How can a small helical protein grip a surface where greasy side chains lie among acidic ones? That is the problem posed by this site on a DUF6894 family protein from Sphingomonas, formed mainly by strands and a neighbouring helix. Covering nonpolar surface is generally rewarding, but polar groups that lose their water need new partners.

Target sequence: MQRYFVNLTEHGLRITDDDGFLASGLEAARQMAVAGAREMMAADIVNGKLCLSTLIEILDENRIVLDRARFKDLIHVSGG

Starting binder, a 70-residue minibinder: SFGKLKEKRILNLEFYEVIKYLESKGKDTSKVRKFKEFAIENFDEYIDEFEKLISIETIEEKAEFVLSLQ

This is the structural model for those sequences.
């Protein structure tokens, strides 16, 4: 188990996760972060909004960015 | 899931809407922006204020509340 952190950047505002979370490796950490991002998008949609440019980053225990994704990269949007 | 991150995100979004409102009224928002960063860094100390902010219905009243916290 290793400690990972998540940063979220939305509307030019950065939110840091000072507590972090434990995962067995980067792939497990990525799956947890993707699930969390999709939960946030679901809540946004319930309120009639969605910001596809929101950025989520996964960091290691030394605060090095290991992966990043935009919300738009985590869902499929059709019908436009 | 990321419970505390999600709560901090909601606080950021509430302040973002208040800041937009204040700027639409021509008001300086530099102190509100600084307070938002402080409140997020000290999230556990401001839980009651956060819950009250969410419960307020109008952006006008939210802005009055936020200004009162400084």
């Amino acid at each position: 188990m290793q400690r990972y952190f998540v940063n979220l950047t939305e509307h030019g505002l950065r939110i840091t996760d000072d507590d972090g979370f434990l995962a067995s490796g980067l792939e497990a950490a990525r799956q947890m972060a993707v699930a969390g991002a999709r939960e946030m998008m679901a809540a946004d949609i319930v309120n009639g909004k969605l910001c596809l440019s929101t950025l989520i980053e996964i960091l290691d225990e030394n605060r090095i960015v290991l992966d990043r994704a935009r919300f738009k990269d985590l869902i499929h949007v059709s019908g436009g | 899931s990321f419970g505390k991150l999600k709560e901090k995100r909601i606080l950021n979004l509430e302040f973002y809407e208040v800041i937009k409102y204040l700027e639409s009224k021509g008001k300086d928002t530099s102190k509100v922006r600084k307070f938002k960063e402080f409140a997020i860094e000290n999230f556990d100390e401001y839980i009651d204020e956060f819950e009250k902010l969410i419960s307020i219905e109008t952006i006008e009243e939210k802005a009055e509340f936020v200004l009162s916290l400084q």

All structures and outcomes here come from computational prediction and evaluation of the interface, not from measurement. Each trial changes the best binder so far, called the incumbent.

## Trial 1

Q: Binder Arg9 lies against target Leu8 and Met40 and forms salt bridges with Glu10 and Asp44. What follows from changing arginine 9 to glutamine?

A: Predicted binding is weaker, and the starting design stays. Gln9 touches target Ile15 and hydrogen-bonds to the target's Leu13 backbone, but this probably cannot replace the pairing of a long, positive side chain with the acids.

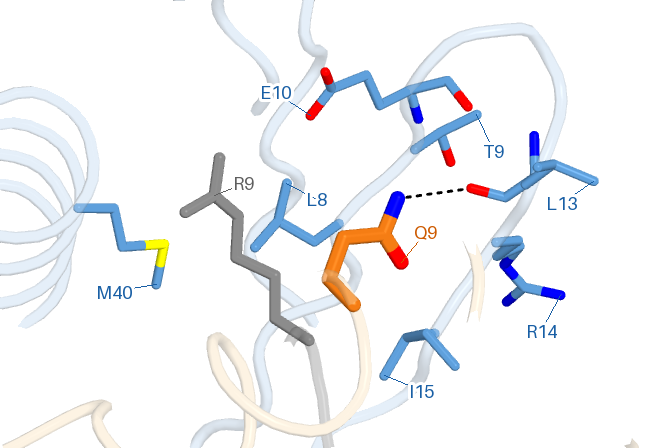
Arginine 9 to glutamine, with the old side chain gray, the new one orange and target residues, including Leu8, Glu10, Leu13 and Met40, blue. Dashes in these pictures mark polar contacts in a single prediction; the text goes by what most predictions agree on, which may be fewer bonds.

## Trial 2

Q: Neither Glu17 nor Phe50 of the binder keeps steady contact with the target. What about changing glutamate 17 to aspartate and phenylalanine 50 to lysine?

A: The pair is computed to be favorable and is carried forward. Asp17 forms a salt bridge with target Lys49, while Lys50 stays out of contact. The bridge may explain the gain, though neither change is tested alone.

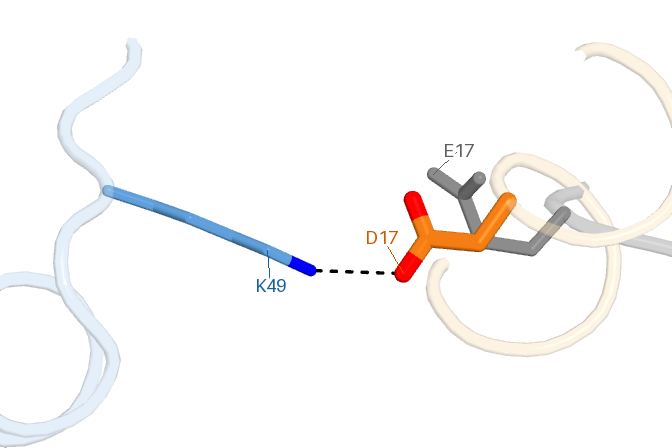
Glutamate 17 to aspartate, beside target Lys49.

## Trial 3

Q: Binder Lys6 pairs with target Glu39 and rests on Met40. How does changing lysine 6 to arginine fare?

A: Predicted binding is essentially unchanged, so the incumbent keeps lysine. Arg6 makes the same contacts, suggesting that either long, positive side chain serves here.

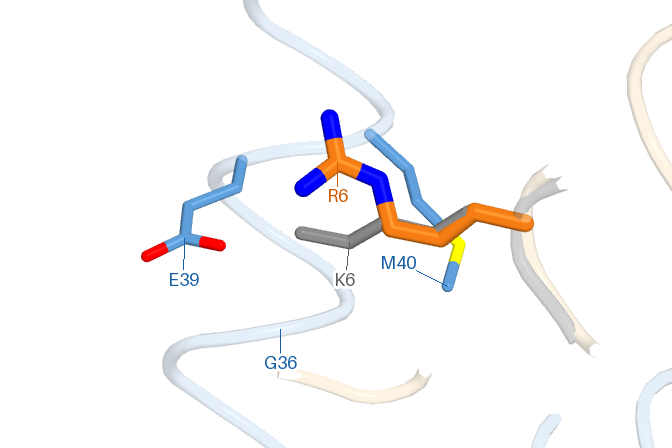
Lysine 6 to arginine, with target Gly36, Glu39 and Met40.

## Trial 4

Q: Binder Phe2 nestles among target Val6, Phe21, Met32, Ala33 and Gly36. Binder Leu5 covers target Val6, Ile15, Thr16 and Asp17, and binder Arg9 bridges target Glu10 and Asp44. What comes of changing phenylalanine 2 to arginine, leucine 5 to valine and arginine 9 to isoleucine?

A: The calculation strongly disfavors the set, which is dropped. The binder cannot be placed with confidence, so its new contacts are unknown. Putting a charge in a nonpolar pocket and removing salt bridges are both plausible causes.

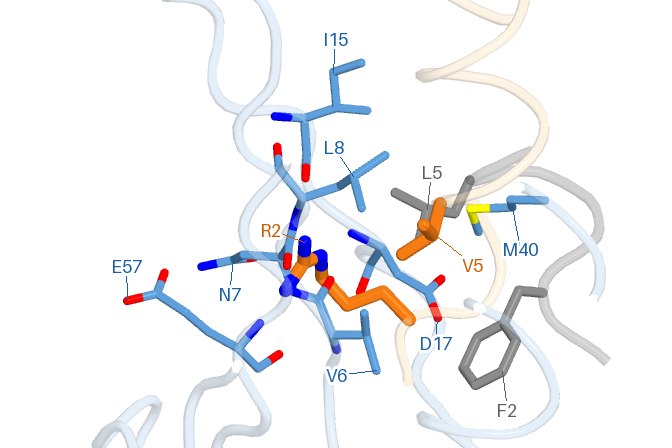
Phenylalanine 2 to arginine and leucine 5 to valine, laid onto the earlier design's pose near target Val6, Leu8, Ile15 and Asp17.

## Trial 5

Q: Ile40, on the binder's second helix, only grazes target Leu13. What is the effect of changing isoleucine 40 to valine?

A: This variant is predicted to bind better and becomes the incumbent. Val40 settles against target Leu13 and Ile15. Elsewhere, binder Lys4 pairs with target Asp18, binder Asn12 hydrogen-bonds to the target's Glu10 backbone, and binder Glu37 meets target Leu13. A slightly smaller side chain may let both helices seat more closely.

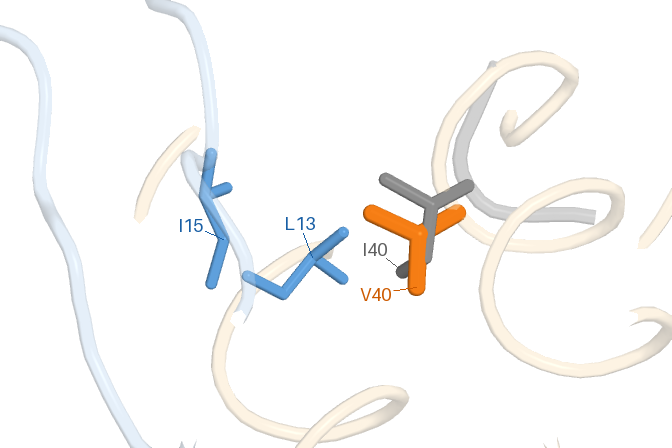
Isoleucine 40 to valine, with target Leu13 and Ile15.

## Trial 6

Q: Binder Lys4 pairs with target Asp18, binder Lys36 brushes target His11 and Leu13, and binder Val40 sits on target Leu13 and Ile15. What if the changes are lysine 4 to tyrosine, lysine 36 to methionine and valine 40 to tryptophan?

A: Predicted binding is much weaker, and the incumbent stands. Tyr4 gives up the salt bridge and hardly reaches target Asp19, Met36 contacts target Leu13, and Trp40 keeps only target Ile15. Binder Asn12 loses its backbone hydrogen bond. The bulky tryptophan may wedge the surfaces apart, but its share of the loss is unknown.

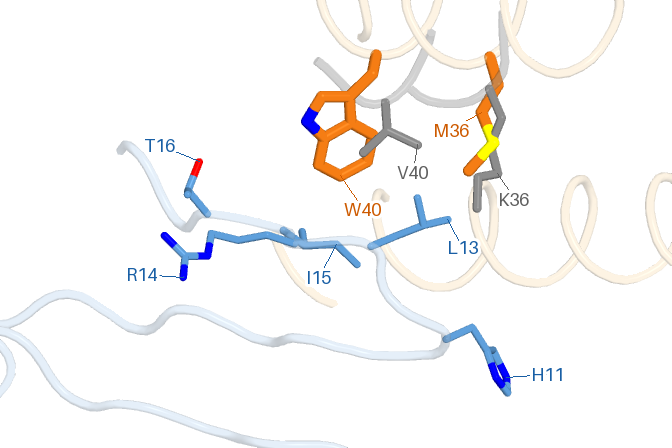
Valine 40 to tryptophan and lysine 36 to methionine, near target His11, Leu13 and Ile15.

## Trial 7

Q: Binder Phe35, Ile54 and Leu67 have no lasting target contacts. What results from changing phenylalanine 35 to leucine, isoleucine 54 to valine and leucine 67 to lysine?

A: The combination is favored by the calculation, and all three changes join the incumbent. The new residues make no steady target contact either, so the contacts do not explain the gain.

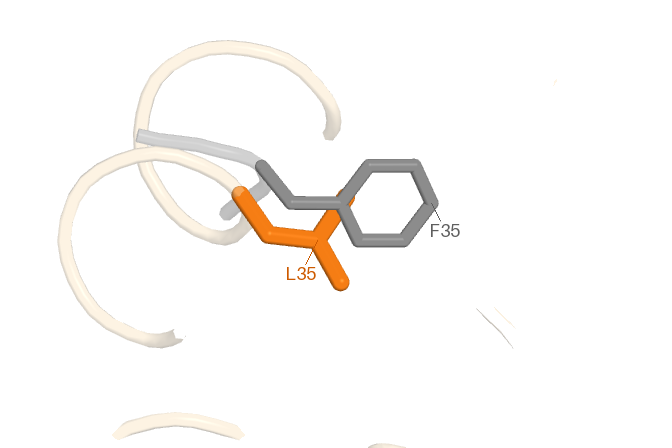
Phenylalanine 35 to leucine, with no target residue close enough to be drawn.

## Trial 8

Q: With binder Lys6 still engaging target Glu39 and Met40, what does changing lysine 6 to glutamine do?

A: The change is computed to be unfavorable and is not kept. Gln6 still leans on target Met40, but the salt bridge is gone. Since arginine is tolerated here, positive charge seems to be what matters.

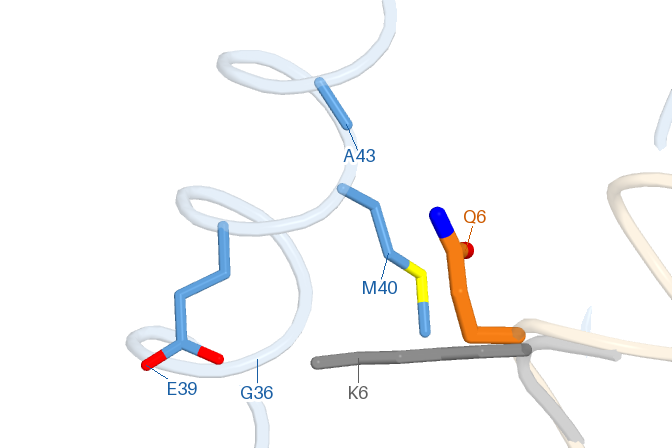
Lysine 6 to glutamine, with target Gly36, Glu39, Met40 and Ala43.

## Trial 9

Q: Binder Leu5 now contacts target Val6, Leu8, Ile15 and Asp17. The binder's own Leu13 skims target Glu10, His11 and Asp44, and its Val40 meets target Leu13 and Ile15. How about changing leucine 5 to asparagine, leucine 13 to arginine and valine 40 to tyrosine?

A: The variant is predicted to bind far worse and is set aside. No reliable bound arrangement emerges. A polar residue on the target's nonpolar strand surface, or a large ring at binder position 40, could be responsible.

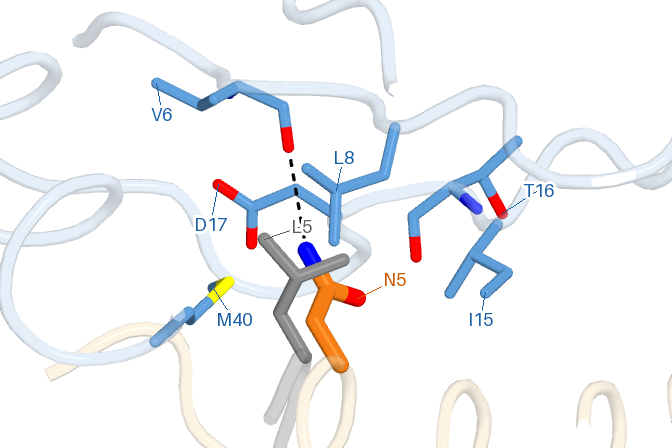
Leucine 5 to asparagine, near target Val6, Leu8, Ile15 and Asp17.

## Trial 10

Q: Binder Lys6 pairs with target Glu39, and binder Arg9 with target Glu10 and Asp44. What happens on changing lysine 6 to glutamate and arginine 9 to tyrosine?

A: Together they are computed to be highly unfavorable, and neither is kept. Tyr9 lies against target Leu8, Glu10, Met40, Thr54 and Phe71 and hydrogen-bonds to Asp44, while Glu6 brings a negative charge close to target Glu39. Broad packing apparently cannot offset repulsion and lost salt bridges.

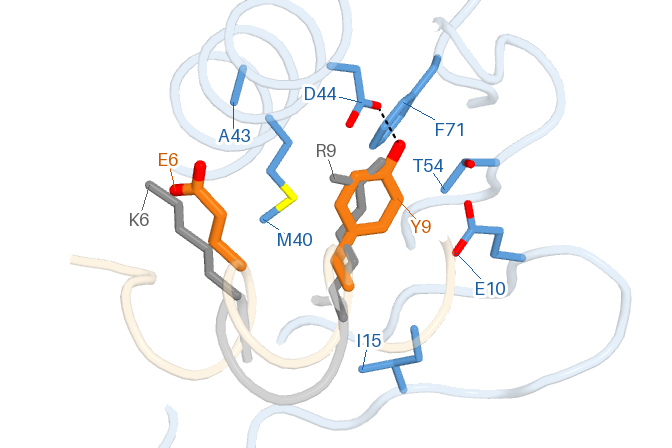
Arginine 9 to tyrosine and lysine 6 to glutamate, near target Glu10, Met40, Asp44 and Phe71.

## Trial 11

Q: Binder Leu5 covers target Val6, Leu8, Ile15 and Asp17, while binder Asn12 touches target Leu13 and Ile15 and bonds to the Glu10 backbone. What of changing leucine 5 to tyrosine and asparagine 12 to leucine?

A: Much weaker binding is predicted, leaving the incumbent in place. Tyr5 adds contacts with target Thr16 and Met40 and a hydrogen bond to the Leu8 backbone. Leu12 keeps the packing but cannot make asparagine's hydrogen bond, and binder Lys8 and Lys36 also lose their bonds to the target backbone. These losses probably outweigh the additions.

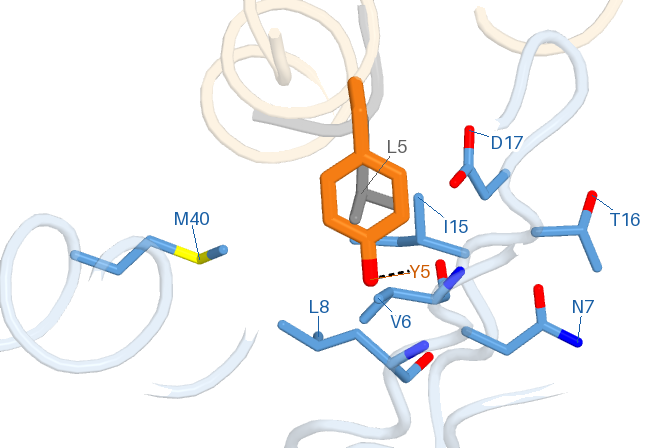
Leucine 5 to tyrosine, near target Val6, Leu8, Ile15, Thr16 and Met40.

## Trial 12

Q: Binder Lys36 donates a hydrogen bond to the backbone of target His11. How does the design respond to changing lysine 36 to phenylalanine?

A: It is predicted to bind far worse, so lysine stays. Phe36 rests on target Leu13 but has no side-chain donor. Binder Asn12 also loses its backbone bond, and binder Leu5 and Arg9 lose some packing, suggesting that the disturbance spreads to the first helix.

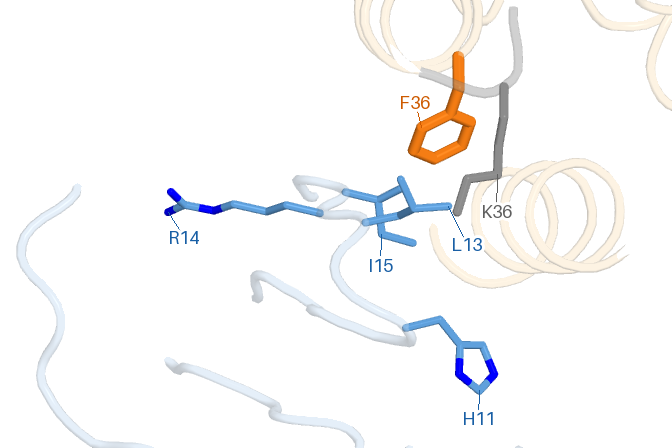
Lysine 36 to phenylalanine, with target His11, Leu13, Arg14 and Ile15.

## Trial 13

Q: Binder Leu5 spans target Val6, Leu8, Ile15 and Asp17, and binder Leu13 lightly meets target Glu10, His11 and Asp44. What follows from changing leucine 5 to valine and leucine 13 to methionine?

A: The pair is disfavored by the calculation and dropped. Val5 no longer reaches target Val6 or Ile15, and binder Met13 remains at the fringe. Valine's shorter reach is the likelier cause, although the trial does not separate the two changes.

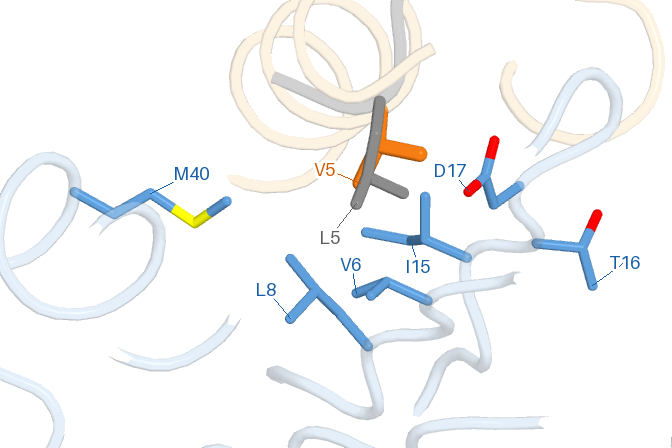
Leucine 5 to valine, near target Val6, Leu8, Ile15 and Asp17.

## Trial 14

Q: Binder Lys6 engages target Glu39 and Met40, and binder Val40 contacts target Leu13 and Ile15. What about changing lysine 6 to glutamine together with valine 40 to alanine?

A: Predicted binding is far weaker, and the incumbent holds. Gln6 again lacks the salt bridge, Ala40 has no steady target contact, and binder Asn12 and Lys36 lose their backbone bonds. Because glutamine alone costs less in trial 8, alanine appears to add harm, probably by being too short to reach the strand.

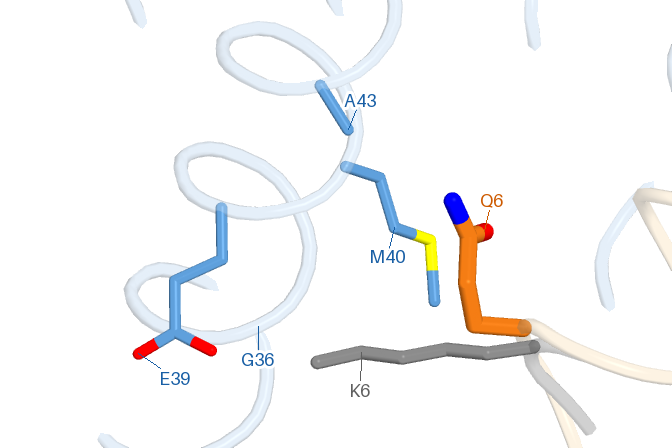
Lysine 6 to glutamine, beside target Glu39 and Met40.

## Trial 15

Q: Binder Asn12 and Lys36 bond to the target backbone at Glu10 and His11 respectively, and binder Glu37 lies on target Leu13. What comes of changing asparagine 12 to aspartate, lysine 36 to methionine and glutamate 37 to methionine?

A: This set is computed to be unfavorable and is not adopted. Asp12 keeps its packing but trades the hydrogen bond for a like charge near target Glu10. Met36 contacts target Leu13, which Met37 scarcely reaches. Repulsion and the missing donors may both contribute.

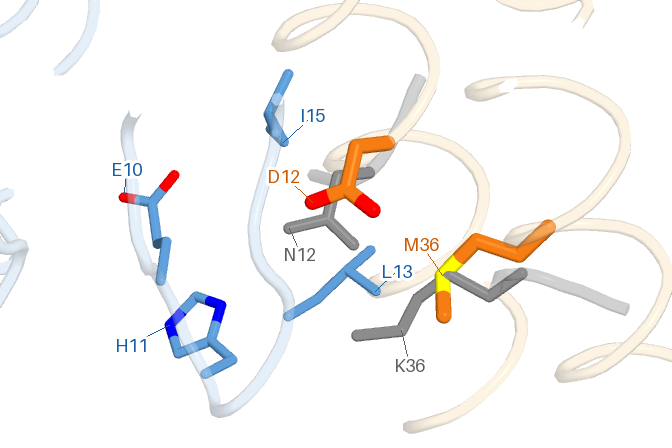
Asparagine 12 to aspartate and lysine 36 to methionine, with target Glu10, His11, Leu13 and Ile15.

## Trial 16

Q: Binder Lys8 runs along target Ile15, hydrogen-bonds to the target's Thr16 backbone and pairs with its Asp18. What is the effect of changing lysine 8 to asparagine?

A: The calculation strongly disfavors it, and lysine is retained. Asn8 keeps only the contact with target Ile15, and the backbone bonds from binder Asn12 and Lys36 disappear as well. Lysine's length and charge seem to help align the binder along the strand.

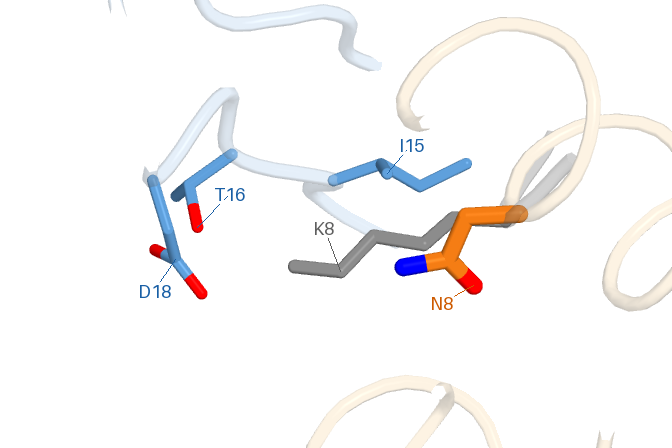
Lysine 8 to asparagine, with target Ile15, Thr16 and Asp18.

## Trial 17

Q: Binder Phe2 occupies the pocket by target Phe21 and Met32, binder Leu5 covers target Val6, Leu8 and Ile15, and binder Asn12 bonds to the target's Glu10 backbone. What if the changes are phenylalanine 2 to leucine, leucine 5 to glutamate and asparagine 12 to glutamine?

A: The variant is predicted to bind much worse and is discarded. Its position on the target is too uncertain to assign contacts. Glutamate on a nonpolar patch beside target Asp17 is a reasonable suspect, but any of the three could matter.

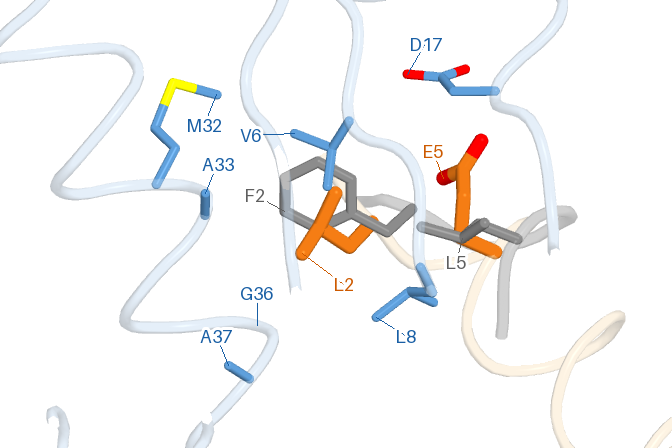
Phenylalanine 2 to leucine and leucine 5 to glutamate, near target Val6, Leu8, Asp17, Met32 and Ala33.

## Trial 18

Q: Binder Phe2 sits in its nonpolar pocket, binder Lys4 pairs with target Asp18, and binder Arg9 with target Glu10 and Asp44. What results from changing phenylalanine 2 to lysine, lysine 4 to alanine and arginine 9 to glutamate?

A: Far weaker binding is predicted, and the incumbent remains. The calculation finds no trustworthy placement. A charge in the pocket, lost salt bridges and an acid facing acids could each contribute.

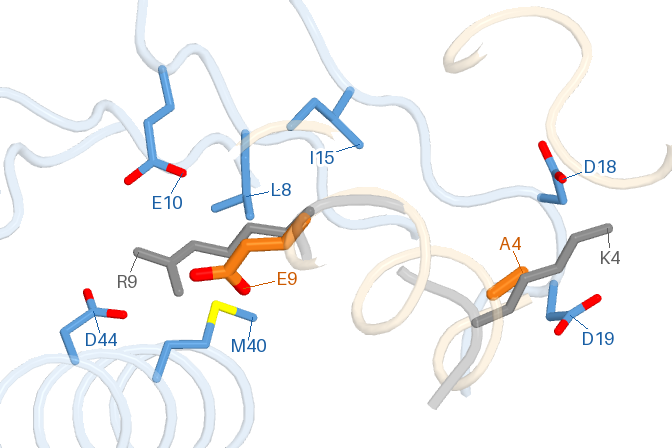
Arginine 9 to glutamate and lysine 4 to alanine, laid onto the earlier design's pose near target Glu10, Asp18, Asp19 and Asp44.

## The resulting design

The best design is the incumbent from trial 7, which has a confidently modelled interface and is predicted to bind far better than the start. It carries glutamate 17 to aspartate, phenylalanine 35 to leucine, isoleucine 40 to valine, phenylalanine 50 to lysine, isoleucine 54 to valine and leucine 67 to lysine.

Final sequence: SFGKLKEKRILNLEFYDVIKYLESKGKDTSKVRKLKEFAVENFDEYIDEKEKLVSIETIEEKAEFVKSLQ

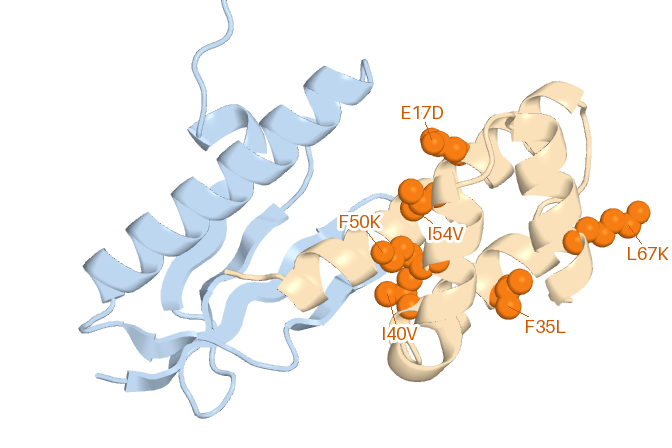
The whole final complex, with the target pale blue, the binder pale orange and the side chains that differ from the start shown as orange spheres.

## What this target wants

The predictions favor a binder whose first helix carries most of the interface, combining nonpolar packing with long, positive side chains. Binder Phe2, just before that helix, fills a nonpolar pocket, and binder Leu5 covers the target's strands, though both are changed only alongside other positions. Single changes support arginine at binder position 9 for target Glu10 and Asp44, lysine at position 8 for target Asp18 and the Thr16 backbone, and lysine or arginine at position 6 for target Glu39. Binder Lys4 and Asp17 add salt bridges whose individual worth is untested.

The predictions also favor hydrogen-bond donors at binder positions 12 and 36, here asparagine and lysine, to meet the target backbone. At binder position 40 they favor valine against target Leu13 and Ile15: isoleucine does less well, and variants containing alanine or a large ring do much worse.

The calculations argue against acids facing the target's acids, polar residues at the nonpolar anchors, and giving up a salt bridge or backbone hydrogen bond for extra packing.